# Design review: a minibinder against a RusA family endodeoxyribonuclease

The target, a RusA family crossover junction endodeoxyribonuclease from Coriobacteriia (possibly a single domain of it): MRQRFEIPGKLPSLNDYVDACRRNPYVGNKAKQRTQDEVMLAIKAARLKPMRAPVSVSFEWVEPDMRRDKDNISSAKKYILDALVESGVISNDNWKWIAGNLPDSYKVNKQNPRVIVTLEGEPR

The starting design, a 68-residue minibinder: MDRALKLFVKSGNRAYAFHRAGLRDAAIEIYKKVATSLQAYIDSGGGVSPDFRDELRKVRRRLREAQQ

A model of the two together, with the target as the first chain:
């Protein structure tokens, strides 16, 4: 079974949250949870079915330009995996649950930045 | 840009992107939460720069547009 969803727009990098947390940890943690909740809304809209281990997850990062370094872009993978766990689509993101290498690909589209996430595995 | 403001702006921009992608109900949910969080941050004394109130106005305008 293969399931796919899109997260419209750009996600903050891990550095964006670290910078906010240095000033005020409460502000940074709230912003992180807000971003995770927004990803969960995309998961809900896609009506993703719960899966059983193992699951392959792949990421296509569609950026509006080439200004962000790829490692900063893909740092947001953590928030997407956390949202998939919190939503119950996967039960965990450990070695048992995640097959393969969590591959990334990168594209540019100025008019429609987004993240495209593909899950492959079996329904629960 | 202030680091807290930057994160509010990014969430508002994501709500706009959700709306343009046809996810109207999700966009409304995000806008409401951003507006509530922004107002609470301003009320706590955290968002003293006028840029925070400017962003709140923008988010509320876009929320009204999404609800129409």
């Amino acid at each position: 079974m293969r399931q796919r969803f899109e997260i419209p727009g750009k996600l903050p990098s891990l550095n964006d949250y670290v910078d906010a947390c240095r000033r005020n940890p409460y502000v940074g943690n709230k912003a992180k949870q807000r971003t995770q909740d927004e990803v969960m809304l995309a998961i809900k809209a896609a009506r993703l079915k719960p899966m059983r281990a193992p699951v392959s997850v792949s990421f296509e990062w569609v950026e509006p330009d080439m200004r962000r370094d790829k490692d900063n872009i893909s740092s947001a993978k953590k928030y997407i995996l956390d949202a998939l766990v919190e939503s119950g689509v996967i039960s965990n993101d450990n070695w048992k649950w995640i097959a393969g290498n969590l591959p990334d690909s990168y594209k540019v589209n100025k008019q429609n930045p987004r993240v495209i996430v593909t899950l492959e595995g079996e329904p629960r | 840009m202030d680091r807290a403001l930057k994160l509010f702006v990014k969430s508002g921009n994501r709500a706009y992107a959700f709306h343009r992608a046809g996810l109207r109900d999700a966009a409304i949910e995000i806008y409401k939460k951003v507006a509530t969080s922004l107002q609470a941050y301003i009320d706590s004394g955290g968002g003293v720069s006028p840029d925070f109130r400017d962003e709140l106005r923008k988010v509320r305008r876009r929320l009204r547009e999404a609800q129409q």

The site ran from the target's Pro8 and the Gly9 to Pro12 loop across a helical surface. There, the nonpolar Ala20, Val27, Ala31, Leu41, Ala42 and Ala45 lay among charged residues, including Asp16, Arg23, Lys30, Arg34 and Glu38. The binder's first helix supplied most of the contacts, while its second helix rested against target Val27, Glu38 and Leu41.

All structures and binding effects here, however plausible, were computed rather than measured. Each variant was made from the template, meaning the best design up to that point, and substitutions always refer to the binder.

## The surface around target Pro8, Glu38 and Leu41

F18E replaced a first-helix phenylalanine that lay against target Ile7, Pro8 and Ala42. The variant was predicted to perform far worse than the template, and it could not be placed on the target with confidence. The likely cause was the exchange of a large aromatic ring for a carboxylate, which is costly to strip of water on a nonpolar patch.

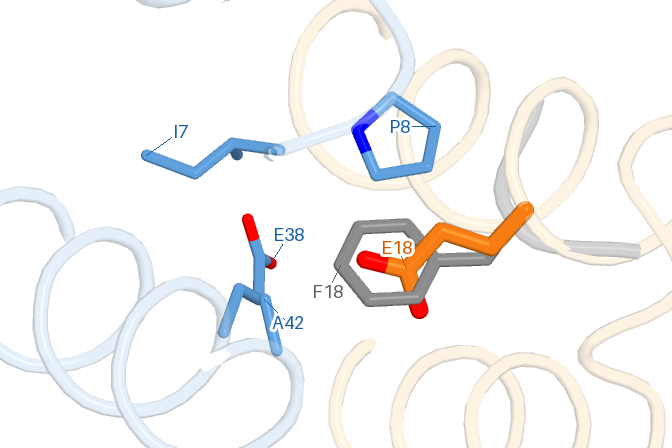
F18E laid onto the template's pose near target Ile7, Pro8 and Ala42, with the old side chain gray, the new one orange and target residues blue. Dashes in these pictures mark polar contacts in a single prediction; the text goes by what most predictions agree on, which may be fewer bonds.

R14A shortened an arginine that hydrogen-bonded to the backbone of target Lys10, touched target Leu11 and formed a salt bridge with target Glu38. This was a large loss for predicted binding, again with no reliable bound arrangement. A methyl group cannot make hydrogen bonds, so the binder probably lost a polar link between the target's loop and helix.

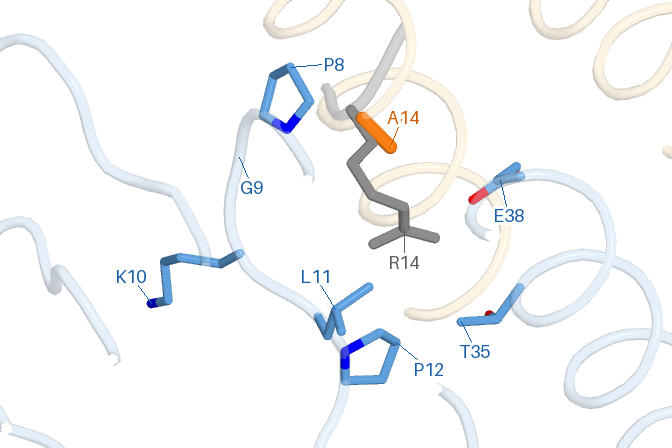
R14A laid onto the template's pose, with target Lys10, Leu11, Thr35 and Glu38.

A26D changed a second-helix alanine that sat against target Leu41. It seemed to hurt modelled binding severely, and no dependable complex emerged. A charge pressed against the leucine was the probable difficulty. The starting design remained the template.

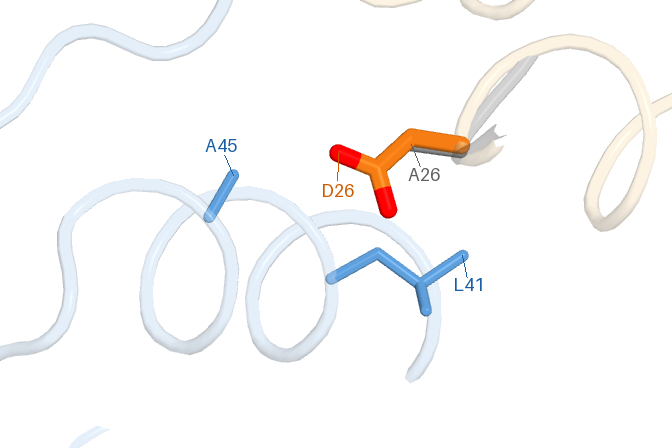
A26D laid onto the template's pose beside target Leu41 and Ala45.

## The first helix's opening turns and the second helix's face

R3P altered the start of the first helix, where the arginine touched target Asp19 and Ala20. Against the target, this variant was predicted to perform better, and it became the template. Proline kept both contacts, and binder Leu7 gained one with target Ala20. Proline is well suited to the first turn of a helix and may have steadied this end.

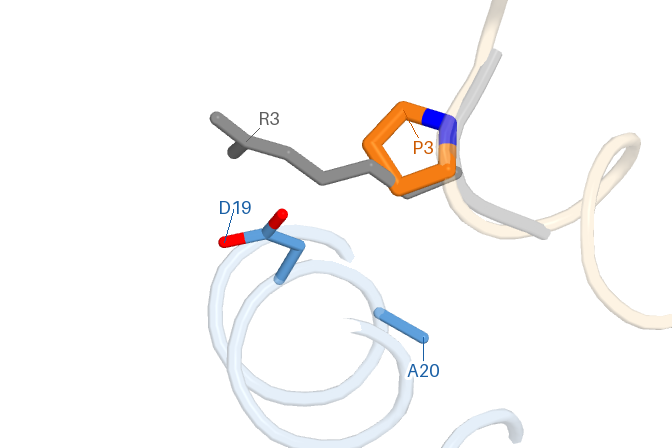
R3P beside target Asp19 and Ala20.

K10M replaced a lysine that touched target Pro12 and paired with target Asp16, but also lay near the positive charges of target Lys10 and Arg68. It was a gain for computed binding and was carried forward with R3P. Methionine settled against target Lys10 and Pro12. Relief of repulsion, together with nonpolar packing, apparently outweighed the loss of the salt bridge and of some contacts made by binder Ser11, Arg14 and Phe18.

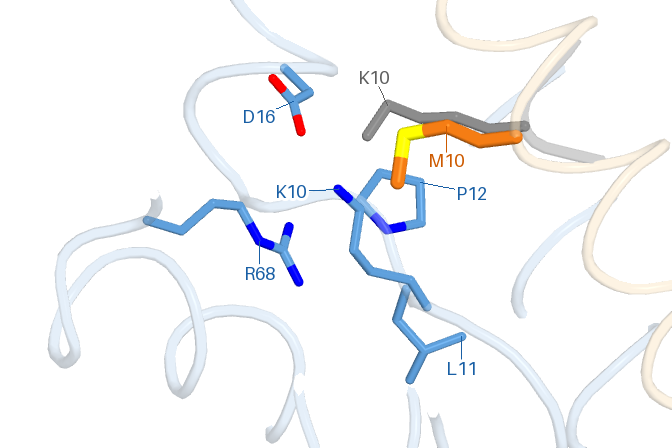
K10M among target Lys10, Pro12, Asp16 and Arg68.

A4I, E29V and S37D came together. Binder Ala4 had only grazed target Val27, binder Glu29 had rested on target Leu41, and binder Ser37 had just reached target Arg34. The combination seemed to help predicted binding, and all three entered the template.

Binder Ile4 fitted against target Ala20, Arg23 and Val27, binder Val29 stayed on target Leu41, and binder Asp37 formed salt bridges with target Lys30 and Arg34. Binder Lys33 also came to lie near those two basic residues. Fuller packing and complementary charge were both plausible contributors, but no substitution could be credited alone.

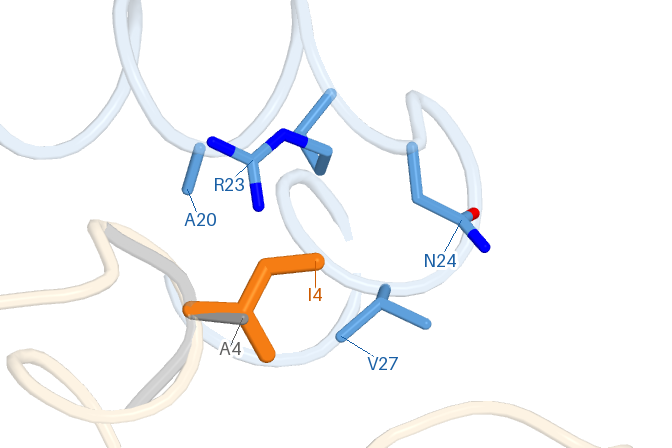
A4I with target Ala20, Arg23, Asn24 and Val27.

## The connecting loop and the helix faces

L23I changed a loop leucine that touched target Ala45. The variant was predicted to perform on par with the template and was not kept. Isoleucine made the same contact, suggesting that the position of the side-chain branch mattered little here.

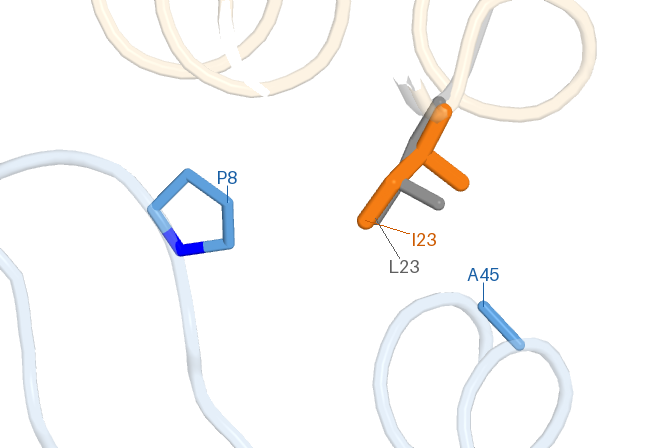
L23I near target Pro8 and Ala45.

L7M replaced a leucine nestled among target Pro12, Tyr17, Ala20 and Ala31. It was computed to be binding-neutral, and the leucine stayed. Methionine retained target Pro12 and Ala31 and reached target Asp16, but gave up the other contacts. This region appeared to accept more than one packing arrangement.

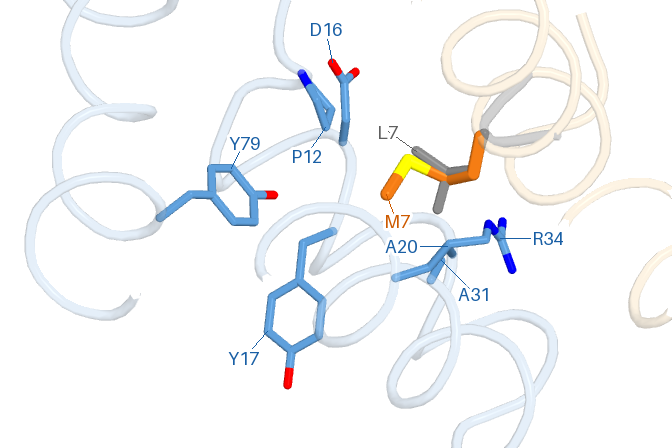
L7M among target Pro12, Asp16, Tyr17, Ala20 and Ala31.

A26M lengthened the alanine facing target Leu41. Modelled binding seemed unchanged, so the template stood. Methionine extended over target Leu41, Lys44 and Ala45 without evident benefit. Since a larger residue fitted, the earlier aspartate had more likely suffered from its charge than its size.

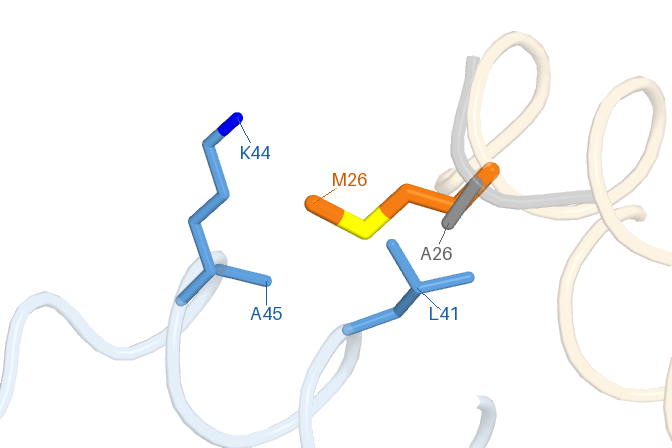
A26M beside target Leu41, Lys44 and Ala45.

I30H replaced a second-helix isoleucine that lay across target Glu38 and Leu41. The variant was predicted to perform worse than the template and was set aside. Histidine touched the same residues, but binder Ser11 exchanged its hydrogen bond to target Glu38 for one to target Arg34. A flat, polar ring probably fitted this spot less well than an aliphatic side chain.

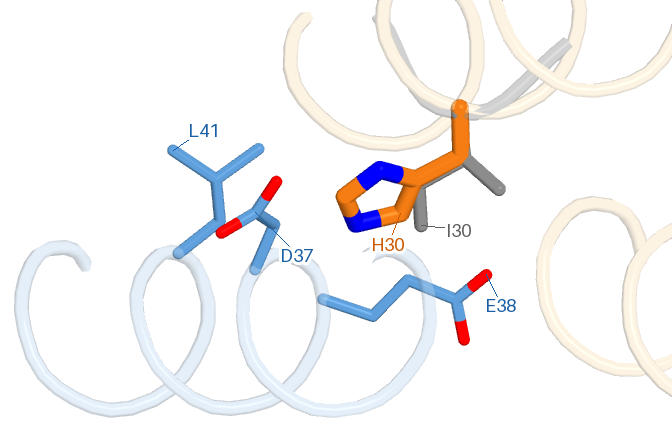
I30H with target Asp37, Glu38 and Leu41.

## The rim and the patch around target Ala20

R20V changed an arginine that only brushed target Gln111. It was neutral for predicted binding and was not adopted. Valine made no consistent contact with the target, as might be expected at a peripheral position that contributed little.

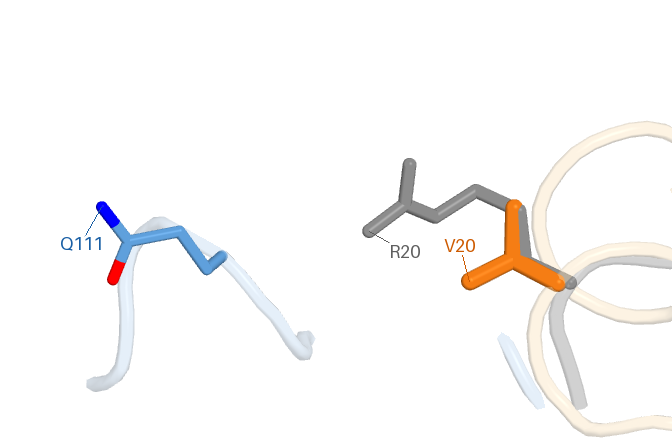
R20V near target Gln111.

I4L exchanged the isoleucine against target Ala20, Arg23 and Val27 for its isomer. The substitution seemed neutral for computed binding, and isoleucine was retained. Leucine covered the same residues and added target Asn24, so either shape appeared adequate for this patch.

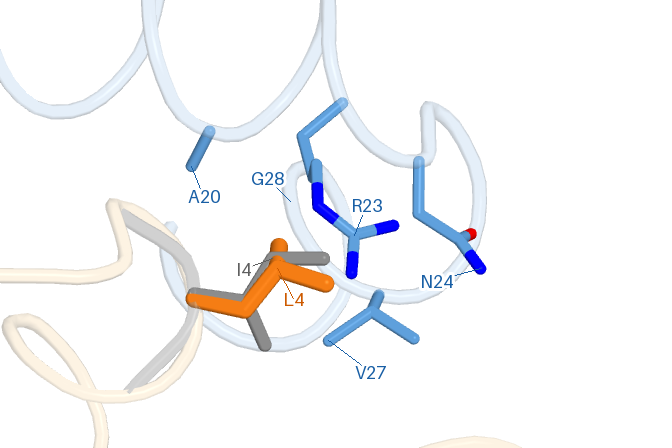
I4L with target Ala20, Arg23, Asn24 and Val27.

L7F put an aromatic ring in place of the leucine touching target Pro12, Tyr17, Ala20 and Ala31. Its predicted performance matched that of the template, which was left unchanged. Phenylalanine preserved all those contacts and also met target Asp16. There was apparently room for extra bulk, but no reward for it.

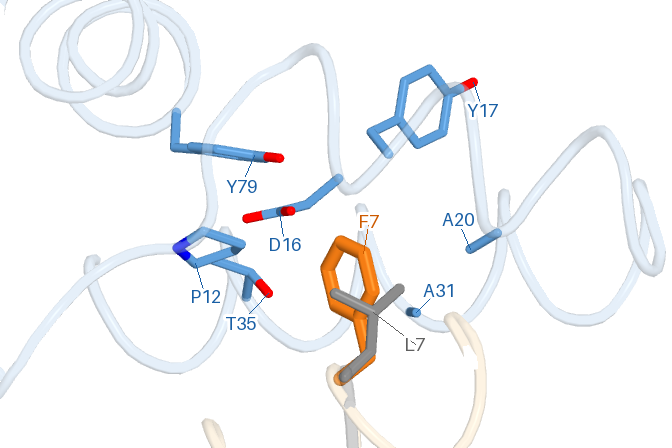
L7F among target Pro12, Asp16, Tyr17, Ala20 and Ala31.

## Charged and nonpolar contacts across both helices and the loops

V29E, K33V and V48P were combined. Binder Val29 touched target Leu41, binder Lys33 lay on target Arg34 near the like charge of target Lys30, and binder Val48 sat in a loop with no lasting target contact. The set was predicted to be binding-neutral and was not carried forward.

Binder Glu29 still met target Leu41, binder Val33 met target Arg34 without the charge conflict, and binder Pro48 stayed clear of the interface. Position 29 thus seemed permissive, although opposing effects could have cancelled.

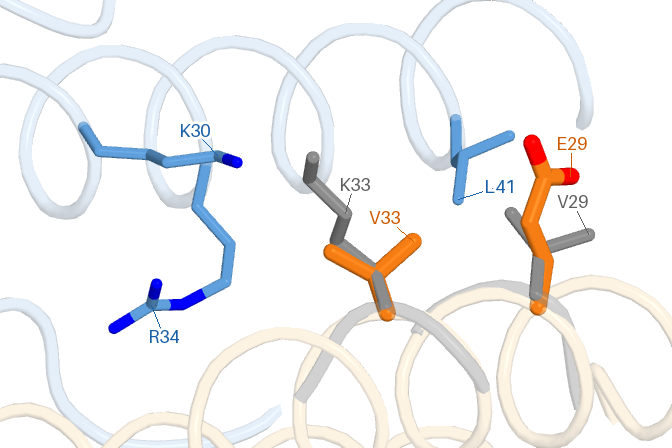
K33V and V29E with target Lys30, Arg34 and Leu41.

R14N, F18Y and A21V altered successive turns of the first helix. Binder Arg14 lay along target Gly9 to Leu11 and bonded to the target's Lys10 backbone, Thr35 and Glu38. Binder Phe18 covered target Pro8 and Ala42, and binder Ala21 touched the same proline. Together they seemed to leave modelled binding about the same, and the template was kept.

Binder Asn14 still hydrogen-bonded to the target's Lys10 backbone and Glu38. Binder Tyr18 preserved the ring's packing and added a hydrogen bond to the backbone of target Glu38, while binder Val21 remained on target Pro8. Compared with R14A, this suggested that hydrogen bonding at position 14 mattered more than charge, though the accompanying substitutions may have compensated for a loss.

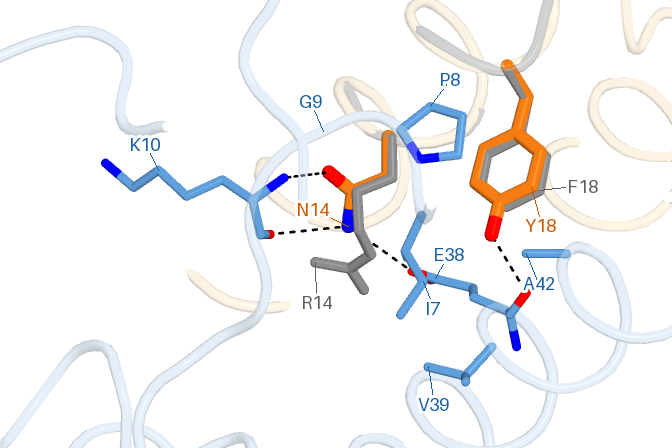
R14N and F18Y with target Pro8, Gly9, Lys10, Glu38 and Ala42.

L7E introduced an acid where leucine contacted target Pro12, Tyr17, Ala20 and Ala31. The variant was computed to perform on par with the template and was not taken up. Glutamate retained only target Ala31, and binder Ile4 lost touch with target Ala20. The contacts did not explain why this cost so little.

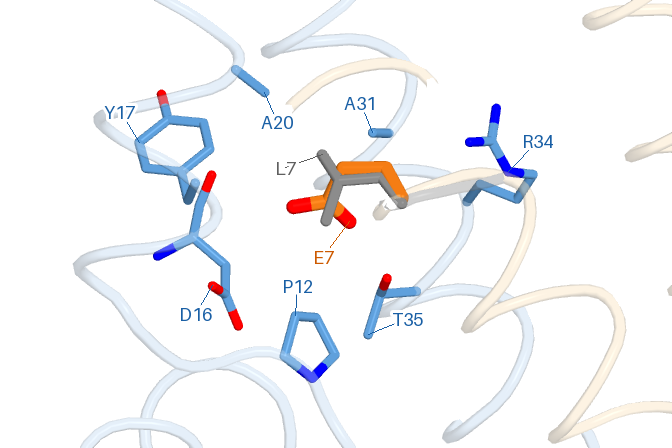
L7E near target Pro12, Tyr17, Ala20, Ala31 and Arg34.

K33V, this time alone, replaced the lysine resting on target Arg34 near target Lys30. It was neutral for predicted binding, and the lysine stayed. Valine kept the packing and removed the like-charge pairing. That repulsion was probably weak, perhaps because binder Asp37 offset it.

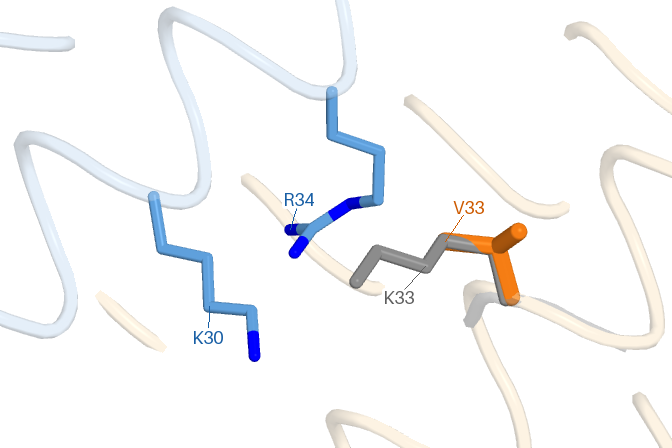
K33V beside target Lys30 and Arg34.

L23V shortened the loop leucine that touched target Ala45. It seemed to make no difference to computed binding and was not retained. Valine scarcely reached the alanine, which, together with L23I, suggested that this contact carried little weight.

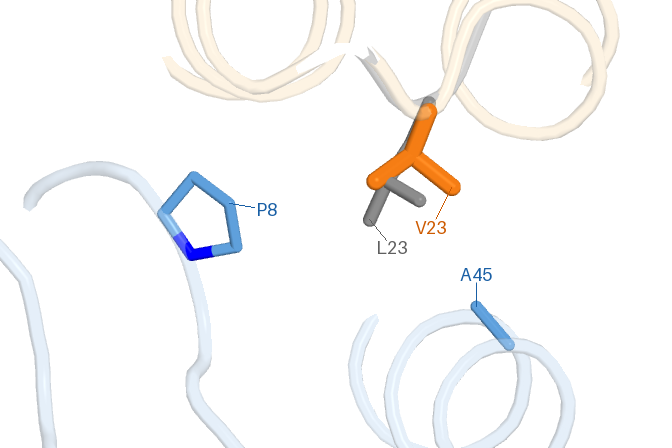
L23V near target Pro8 and Ala45.

L7V, A26Y and I30R were made together. Binder Leu7 contacted target Pro12, Tyr17, Ala20 and Ala31, binder Ala26 faced target Leu41, and binder Ile30 spanned target Glu38 and Leu41. The variant was predicted to perform far worse than the template and was dropped.

Binder Val7 reached only target Ala20 and Ala31, and binder Tyr26 lay on target Leu41 and Ala45. Binder Arg30 kept the isoleucine's contacts and added a salt bridge to target Glu38 and a hydrogen bond to the backbone of target Arg34. However, binder Ser11, Phe18 and Val29 lost their respective contacts with target Glu38, Ala42 and Leu41. The two larger residues may have disturbed the seating of the helices. I30H gave some reason to suspect position 30, but the individual effects were not separated.

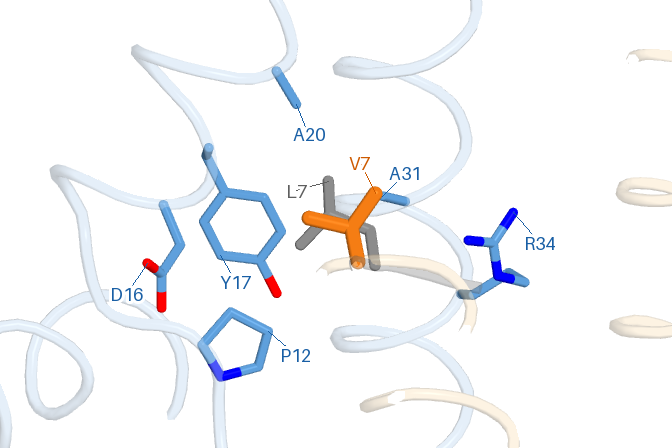
L7V among target Pro12, Tyr17, Ala20 and Ala31.

## The whole interface

The best design carried R3P, A4I, K10M, E29V and S37D. It ranked far above the start in predicted binding, and its interface was modelled with confidence.

Its sequence: MDPILKLFVMSGNRAYAFHRAGLRDAAIVIYKKVATDLQAYIDSGGGVSPDFRDELRKVRRRLREAQQ

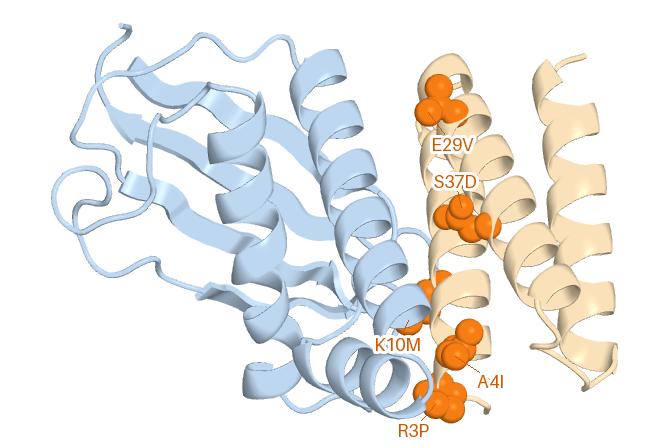
The final complex, with the target pale blue, the binder pale orange and side chains that differ from the start as orange spheres.

The predictions favored an interface built on binder positions 14, 18, 26 and 30. Position 14 called for a hydrogen-bond donor reaching both the target's Lys10 backbone and Glu38, and position 18 for an aromatic ring over target Pro8 and Ala42. Arginine and phenylalanine served, while asparagine and tyrosine were tested only together with A21V. Against target Leu41, the preference was for alanine or methionine at position 26 and isoleucine at position 30.

Around that core, the predictions favored proline at position 3 and an uncharged methionine at position 10, near target Lys10 and Arg68. They also favored, as part of a combination, a branched nonpolar residue at position 4 and an aspartate at position 37 facing target Lys30 and Arg34. Positions 7, 20, 23 and 33, and probably 29, tolerated change, and extra contacts alone did not ensure better predicted binding. The choices to avoid were an acid at position 18 or 26, alanine at position 14, and histidine, or possibly any bulky polar side chain, at position 30.